# Reshaping a Minibinder Against a Recombinase Domain

The target is a resolvase/invertase-type recombinase catalytic domain-containing protein from Pseudooceanicola: MESVIWGYVLTGPGRPSRETQLKVMGYVGADLGNGGTVWEDDLPARATRPQSQLHERNFLLGNLSAGDRVHFASLLCLGVSPQDVDWMLDQLKRKGATVIIHEGIREIDPADDRTGVLEEFEKARRAMHVRRSRAKKRESE

The starting design is a 69-residue minibinder: MSEAERRERLEAAIQFTERRMAILVRQYRRFRAELADEDDDDLEALDDAYERRMRQYRDLYASLRRKLA

Structure prediction before any mutation:
Amino acid sequence: MESVIWGYVLTGPGRPSRETQLKVMGYVGADLGNGGTVWEDDLPARATRPQSQLHERNFLLGNLSAGDRVHFASLLCLGVSPQDVDWMLDQLKRKGATVIIHEGIREIDPADDRTGVLEEFEKARRAMHVRRSRAKKRESE
Amino acid sequence: MSEAERRERLEAAIQFTERRMAILVRQYRRFRAELADEDDDDLEALDDAYERRMRQYRDLYASLRRKLA
């Protein structure tokens, strides 16, 4: 049986719209149909325990086999924090899956040193927080 | 594609779907037990996600079985 192409959509602050992410999944050939290979979560208002709260991410992880590819629209779609992304990459490593990030077009082997990936994730996360802080300040003026 | 090849591909798709359904059931049972004492909203979200995906698999399974018959 050939390796499966999976997609994971995560909507929330700083992440592309659902429509944009699904377009990426269609482009790469992931199956968007019923019972297909795209899984999706929307971030809950309080994502304090993402490893237990991102239910479709957990289902996806249980379906992975070695050699499978998992596509994400952006780095921020991997998780909610550097610690969560580190956990997610560890799960993908255990499954032998390859990660493809389409914003910036990069392939990540979860077995490789992830320091750069985690630093880039935190940079993107901080940039999102700065935008929200500026928007909030503008509203109070 | 020959009829034998068509049947082989449909049978493989059915087996793949059956395997995905079995995995989903096992994962759901495990996660449901882990969340039993947690927030009701988190539990409801898990139930909804499971039911949505299982319905998709059941519909796909039925469709594939009709094509094989």

The site includes a helical stretch of the target bearing H55, E56, N58, F59 and N63, a strand bearing V38 and W39, and loops around G35 and R49. The binder meets it with two helices and their connecting loop. All structures and effects described here are computational predictions and may not reflect real binding. Each variant is built on, and compared with, the incumbent, the best design so far.

## 1. R52->Q

Binder R52, in helix 2, forms a salt bridge with target E56. Grafting R52->Q onto the starting design is predicted to loosen its grip greatly. No reliable pose emerges. Glutamine is shorter and neutral, so losing the charge pair is the likely cause.

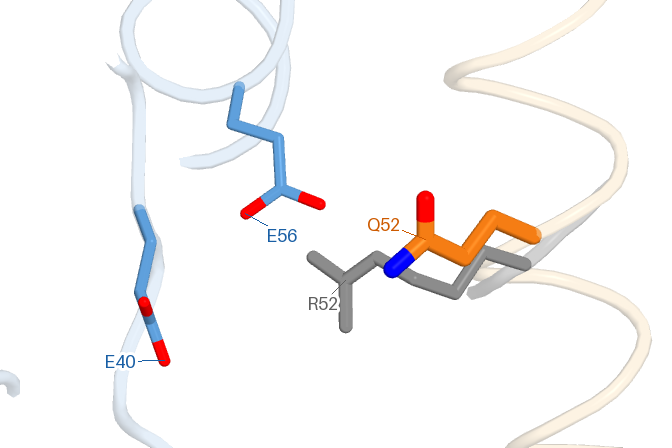
R52->Q near target E40 and E56, with the old side chain gray, the new one orange and target residues blue. The close-ups each come from a single predicted structure, whose polar contacts are dashed; the text follows the consensus of the predictions, so the two can differ.

## 2. A49->V and K67->A

In binder helix 2, A49 grazes target H55, E56 and F59, while K67 makes no steady contact. The variant's predicted binding is judged better, and it becomes the incumbent.

V49 packs against all three residues, and A67 stays clear. Binder Y28 gains contact with target F59, while binder R53 gains target G35 but loses its salt bridge to target E56. Valine probably fills space that alanine leaves empty, although its effect is not isolated.

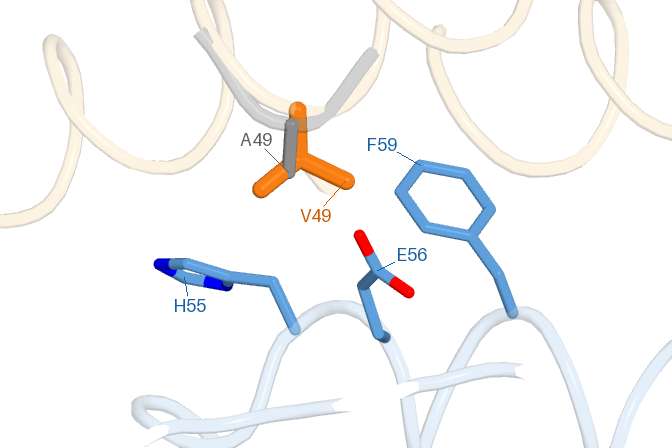
A49->V against target H55, E56 and F59.

## 3. R53->W and Q56->D

In helix 2, binder R53 lies against target G35 and W39 and hydrogen-bonds to the target's G36 backbone. Binder Q56 rests on target N34. Relative to the incumbent, the pair makes the predicted interaction far weaker, leaving no dependable pose. Tryptophan may be too rigid to replace arginine, and aspartate may be unwelcome near backbone carbonyls.

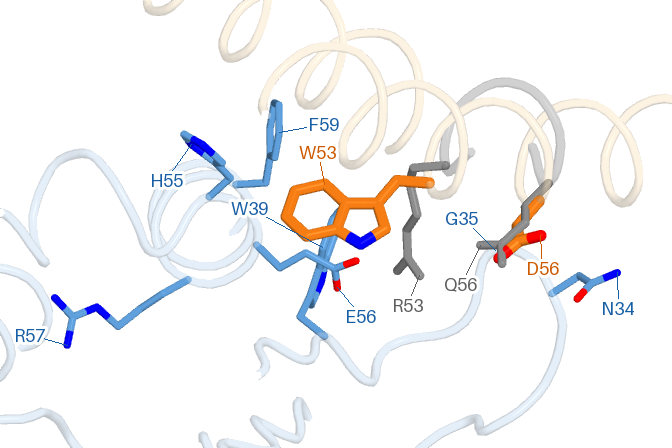
R53->W and Q56->D laid onto the incumbent's pose, near target N34, G35, W39 and E56.

## 4. V49->D and Q56->N

Binder V49 packs on target H55, E56 and F59, and binder Q56 on target N34. With both substitutions applied, binding is expected to be sharply reduced. The binder finds no settled position. Aspartate would put a negative charge beside the target's acidic E56 and nonpolar F59, though the shorter asparagine may also contribute.

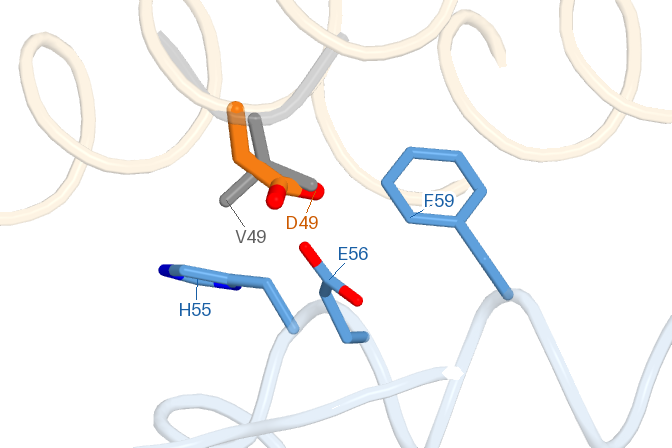
V49->D laid onto the incumbent's pose, beside target H55, E56 and F59.

## 5. Q27->T and F31->L

In helix 1, binder Q27 contacts target F59 and G62, and binder F31 contacts target N58 and F59. The predicted outcome is a more stable complex, and both substitutions are carried forward.

T27 keeps only the target F59 contact, while L31 keeps both of its predecessor's partners. Binder L35 now reaches target S52, and binder R53 leaves target G35. The smaller side chains may together let helix 1 sit more snugly.

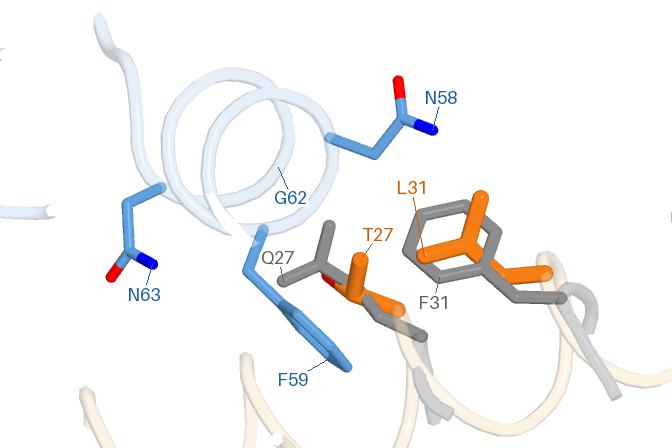
Q27->T and F31->L near target N58, F59, G62 and N63.

## 6. T27->Q and V49->S

Binder T27 packs on target F59, and binder V49 on target E56 and F59. Grafting this pair onto the incumbent greatly loosens its modelled grip.

Q27 touches target G62 and hydrogen-bonds to the target's N58 backbone, but S49 only brushes target H55 and F59. Binder Y28 also leaves target F59, and binder D42 loses its bonds to target R49 and H55. Some contacts form elsewhere, but they apparently cannot offset the thinner cover over the aromatic ring.

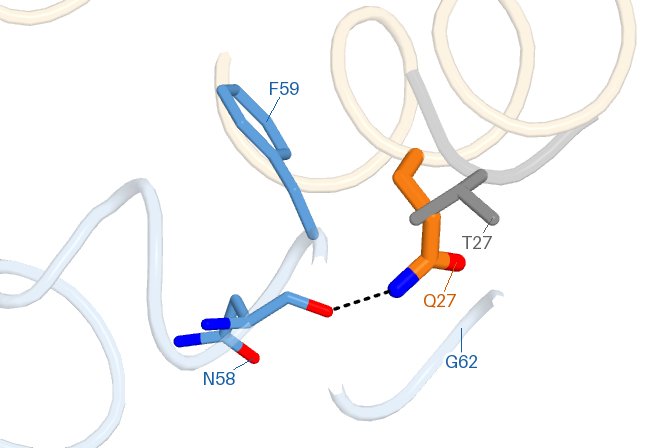
T27->Q near target N58, F59 and G62.

## 7. D39->S and R52->P

Binder D39, in the loop, scarcely meets target R49, while binder R52 pairs with target E56. This variant's predicted binding is judged far worse, and its placement is uncertain. Proline removes the charge and tends to break helices. It is the likelier culprit, since R52->Q alone is already damaging.

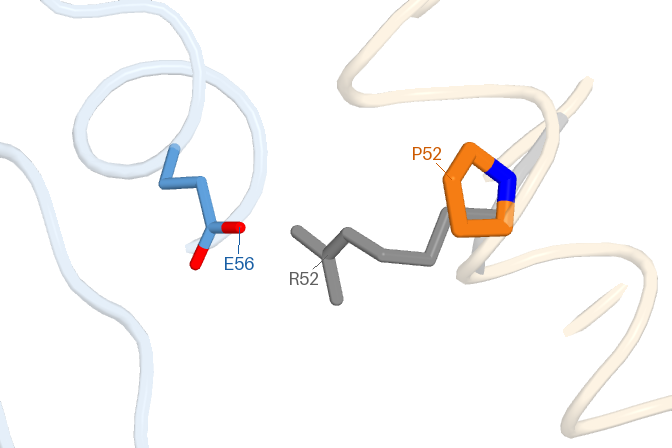
R52->P opposite target E56.

## 8. Y28->W and E38->T

Binder Y28, in helix 1, packs on target F59, and loop residue E38 forms a salt bridge with target R49. Relative to the incumbent, the predicted interaction is about as strong, so neither substitution is kept. W28 still covers target F59, and T38 hydrogen-bonds to target R49. Each seems to do enough of its predecessor's job.

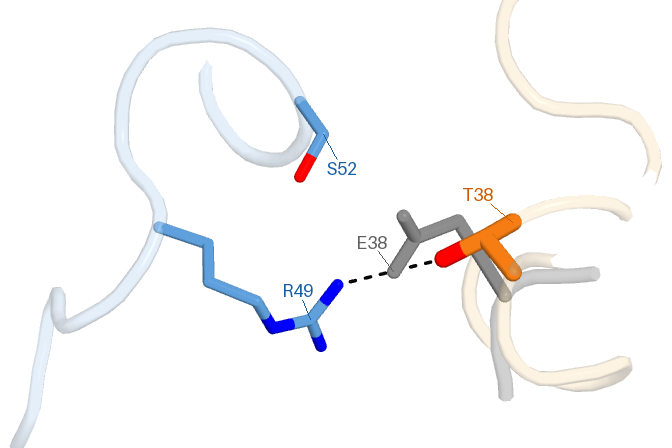
E38->T near target R49 and S52.

## 9. I23->Y and D42->Q

Binder I23, in helix 1, rests on target N63. Binder D42, in helix 2, pairs with target R49 and makes a backbone hydrogen bond with target H55. With these substitutions applied, binding is presumably much reduced.

Y23 still touches target N63. Q42 loses the salt bridge but keeps the backbone bond and adds another to target H55. Binder T27 and Y50 also gain contacts, so the contacts do not readily explain so large a decline.

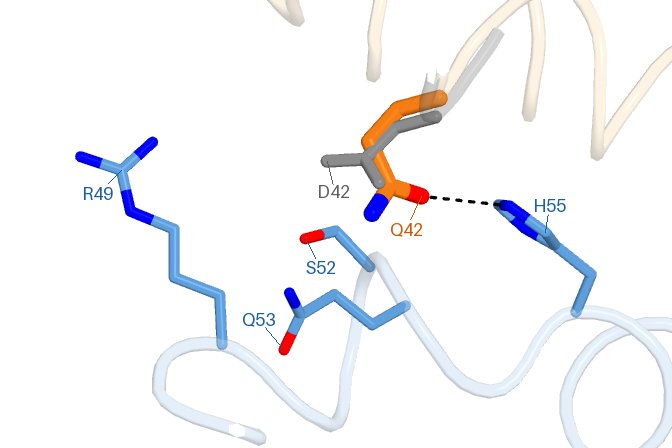
D42->Q near target R49, S52, Q53 and H55.

## 10. L24->I and E38->I

Binder L24, in helix 1, packs on target F59, and binder E38 pairs with target R49. The computed outcome is a less stable complex.

I24 touches target W39 as well as F59, while I38 loses the salt bridge and only grazes target S52. Binder R53 regains its bridge to target E56, but binder R53 and Q56 lose hydrogen bonds to the target's G36 and G35 backbone, respectively. These polar losses probably outweigh the gains.

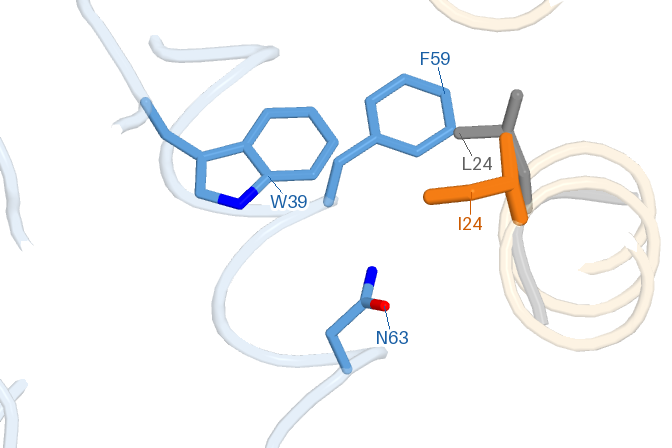
L24->I near target W39, F59 and N63.

## 11. L35->H and L46->F

Binder L35, in helix 1, contacts target S52, and L46, in helix 2, contacts target H55 and F59. Grafting both substitutions onto the incumbent is expected to loosen its grip.

The new residues keep the same partners. Binder E38 and Y50 gain contacts, but binder L31 loses target F59. The bulkier phenylalanine may crowd that ring, though histidine could share the blame.

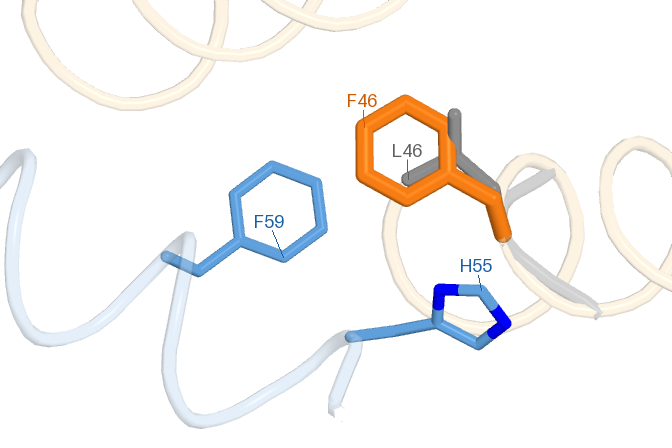
L46->F against target H55 and F59.

## 12. L24->Y and D42->E

Binder L24 lies on target F59, while binder D42 bonds with target R49 and H55. The variant's modelled binding is judged far worse.

Y24 spans target W39 and F59, and binder Q56 loses its bond to the target's G35 backbone. E42 keeps the negative charge yet makes neither of aspartate's bonds, suggesting that length matters here. Either disturbance could account for the result.

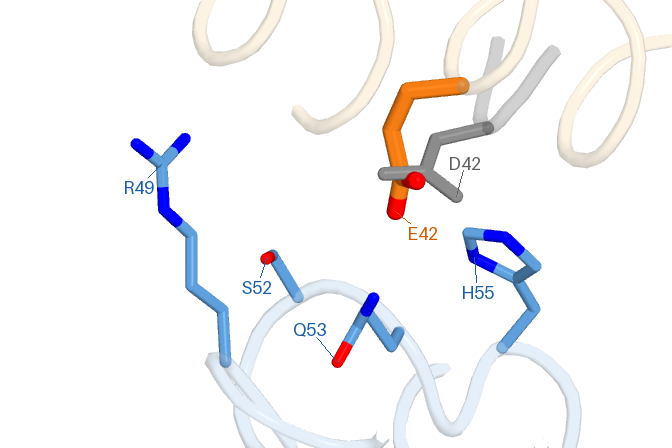
D42->E near target R49, S52, Q53 and H55.

## 13. L46->R and R53->L

Binder L46 packs on target H55 and F59. Binder R53 lies on target W39 and hydrogen-bonds to the backbone of target G36 and V38. Relative to the incumbent, the predicted interaction is far weaker, with no trustworthy pose. R46 would bring charge into a nonpolar cluster, and leucine's side chain cannot donate hydrogen bonds.

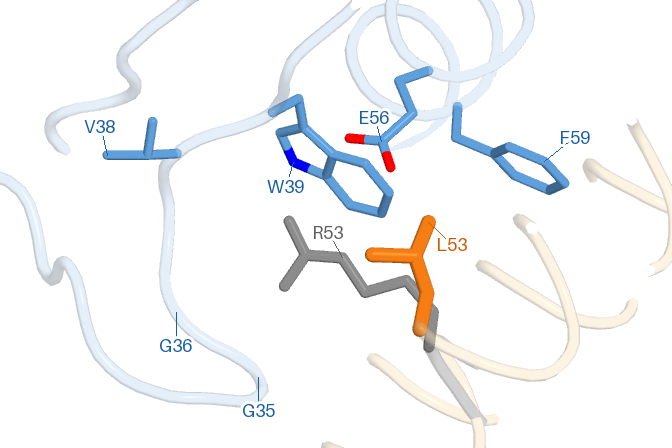
R53->L laid onto the incumbent's pose, near target G36, V38 and W39.

## 14. A45->V and Y50->L

In helix 2, binder A45 only skims target H55, and binder Y50 only skims target F59. With this pair applied, predicted binding falls steeply, and no clear pose remains. Such light contacts do not explain the loss. The substitutions might instead disturb the binder's own packing.

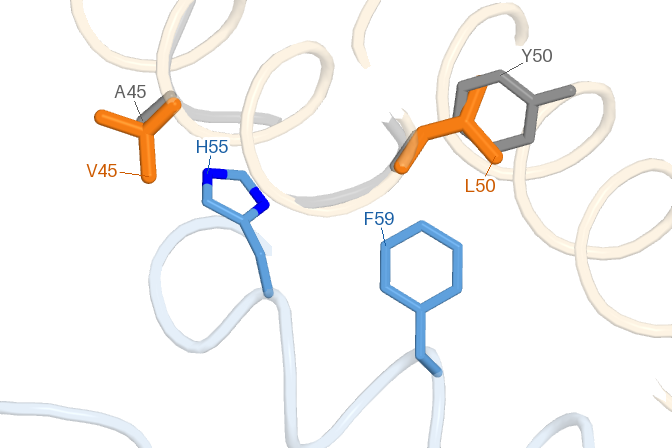
A45->V and Y50->L near target H55 and F59.

## 15. E38->D

Binder E38 forms the loop's salt bridge to target R49. The predicted outcome leaves the complex essentially unchanged, and the incumbent stays. D38 makes the same bridge, probably because the loop and the flexible arginine can accommodate a shorter acid.

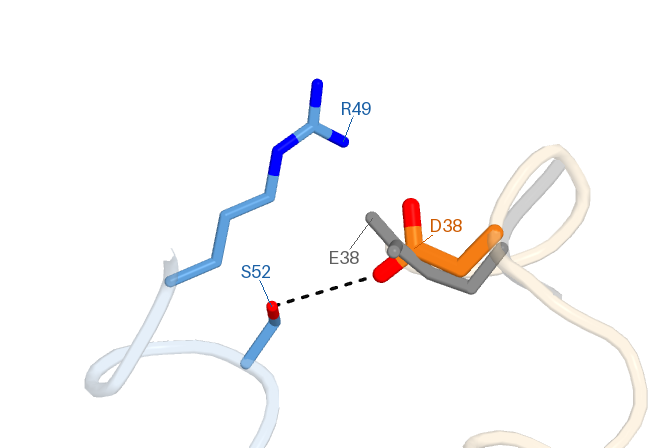
E38->D near target R49 and S52.

## 16. L31->I and L46->E

Binder L31 packs on target N58 and F59, and binder L46 on target H55 and F59. Grafting these substitutions onto the incumbent is predicted to loosen its grip severely. No convincing pose is found. Burying glutamate against the ring is probably costly, and isoleucine's different branching may add strain.

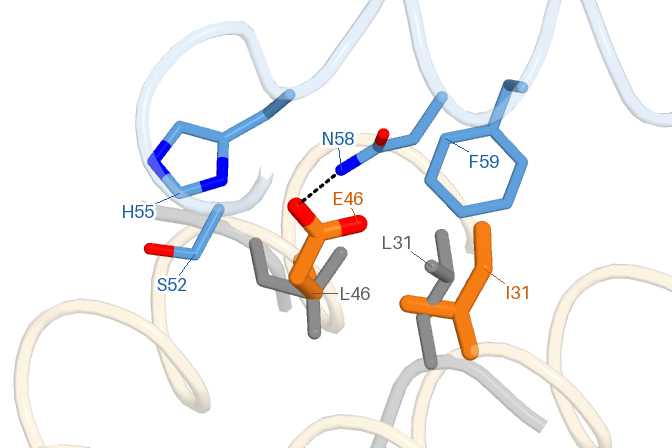
L31->I and L46->E laid onto the incumbent's pose, near target S52, H55, N58 and F59.

## 17. L60->R

Binder L60, in helix 2, makes only glancing contact with target N34. The variant's predicted binding is judged better, making it the new incumbent.

R60 forms a salt bridge with target D31, hydrogen-bonds to the target's N34 backbone and packs on target G35. Arginine's length and charge appear to suit this polar loop. The gain comes despite binder D42 losing its bridge to target R49, so that bridge seems dispensable.

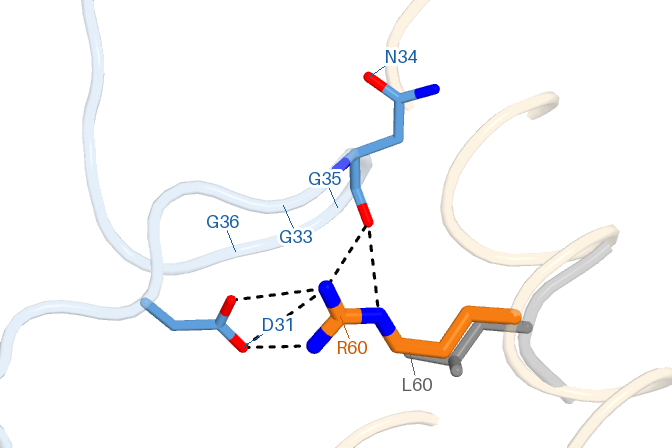
L60->R beside target D31, N34 and G35.

## 18. L24->I and E38->W

Binder L24 contacts target F59, and binder E38 pairs with target R49. Relative to the incumbent, these substitutions make the computed interaction far weaker.

I24 again reaches target W39, while W38 lies against target R49 without a charge pair. Despite added contacts elsewhere, the hydrogen bonds to the target's G35 and G36 backbone vanish, as in variant 10. The repetition suggests that isoleucine shifts the binder against this loop, though it is never tested alone.

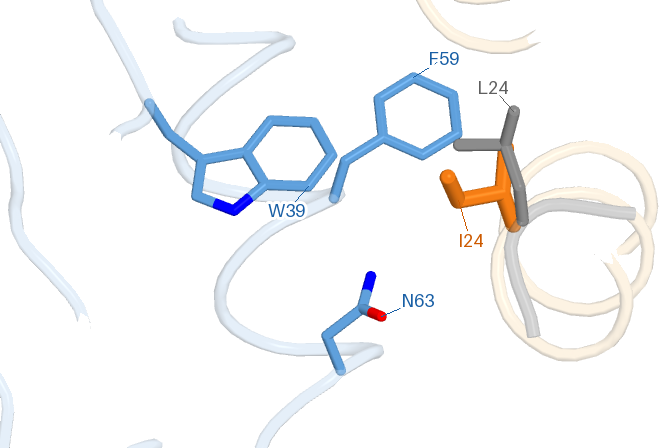
L24->I beside target W39, F59 and N63.

## 19. R53->L and Q56->Y

Binder R53 packs on target G35 and W39 and bonds to the backbone of target G36 and V38. Binder Q56 touches target N34 and bonds to the target's G35 backbone. With both replaced, binding is expected to drop sharply, and the pose is unresolved. Leucine and tyrosine probably cannot reproduce this hydrogen-bond network.

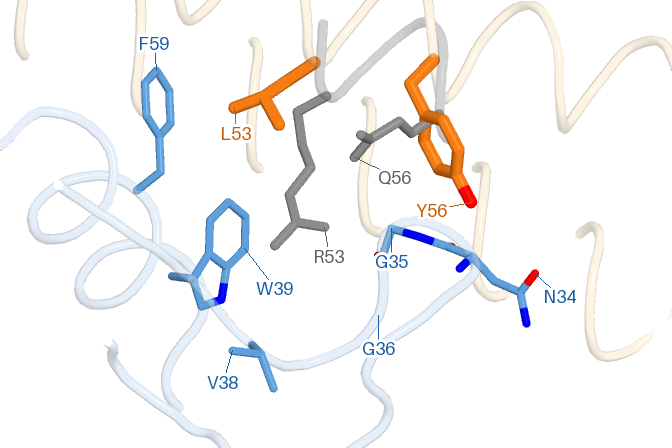
R53->L and Q56->Y laid onto the incumbent's pose, near target N34, G35, G36, V38 and W39.

## The resulting design

The best design is variant 17, which carries Q27->T, F31->L, A49->V, L60->R and K67->A. Its interface is modelled with confidence, and it is predicted to bind far better than the starting design.

Its sequence is: MSEAERRERLEAAIQFTERRMAILVRTYRRLRAELADEDDDDLEALDDVYERRMRQYRDRYASLRRALA

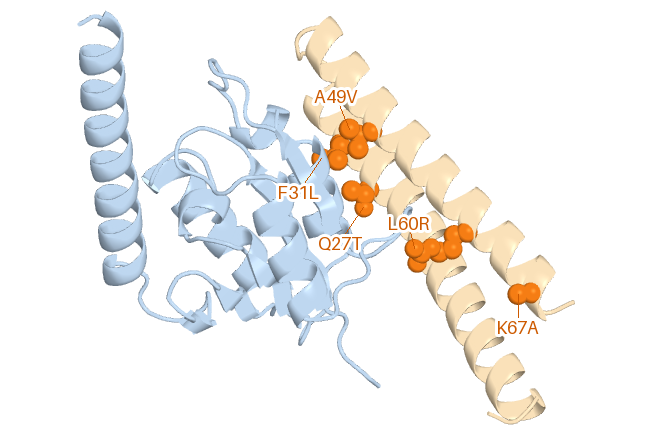
The final complex, with the target pale blue, the binder pale orange and the side chains that differ from the start as orange spheres.

## What the target wants

The predictions favor a close-fitting, largely nonpolar collar around target F59, built from binder L24, T27, Y28, L31, L46 and V49. Variants with charge at binder position 46 or 49, or serine at 49, fare badly. Those replacing L24, or putting phenylalanine at 46, also lose ground, although tryptophan appears tolerated at 28.

Around this core, the predictions favor long polar side chains on helix 2: R52 to pair with target E56, R53 and Q56 to bond with the target backbone from G35 to V38, and R60 to reach target D31. Single substitutions support R52 and R60 directly, whereas the preferences at 53, 56 and in the collar rest on paired changes.

At the binder loop, position 38 accepts glutamate, aspartate or apparently threonine as a partner for target R49, while variants with hydrophobic residues there do worse. Nearby D42, A45 and Y50 are safest left alone. Above all, the predictions disfavor trading the hydrogen bonds along the target's glycine-rich loop for extra packing.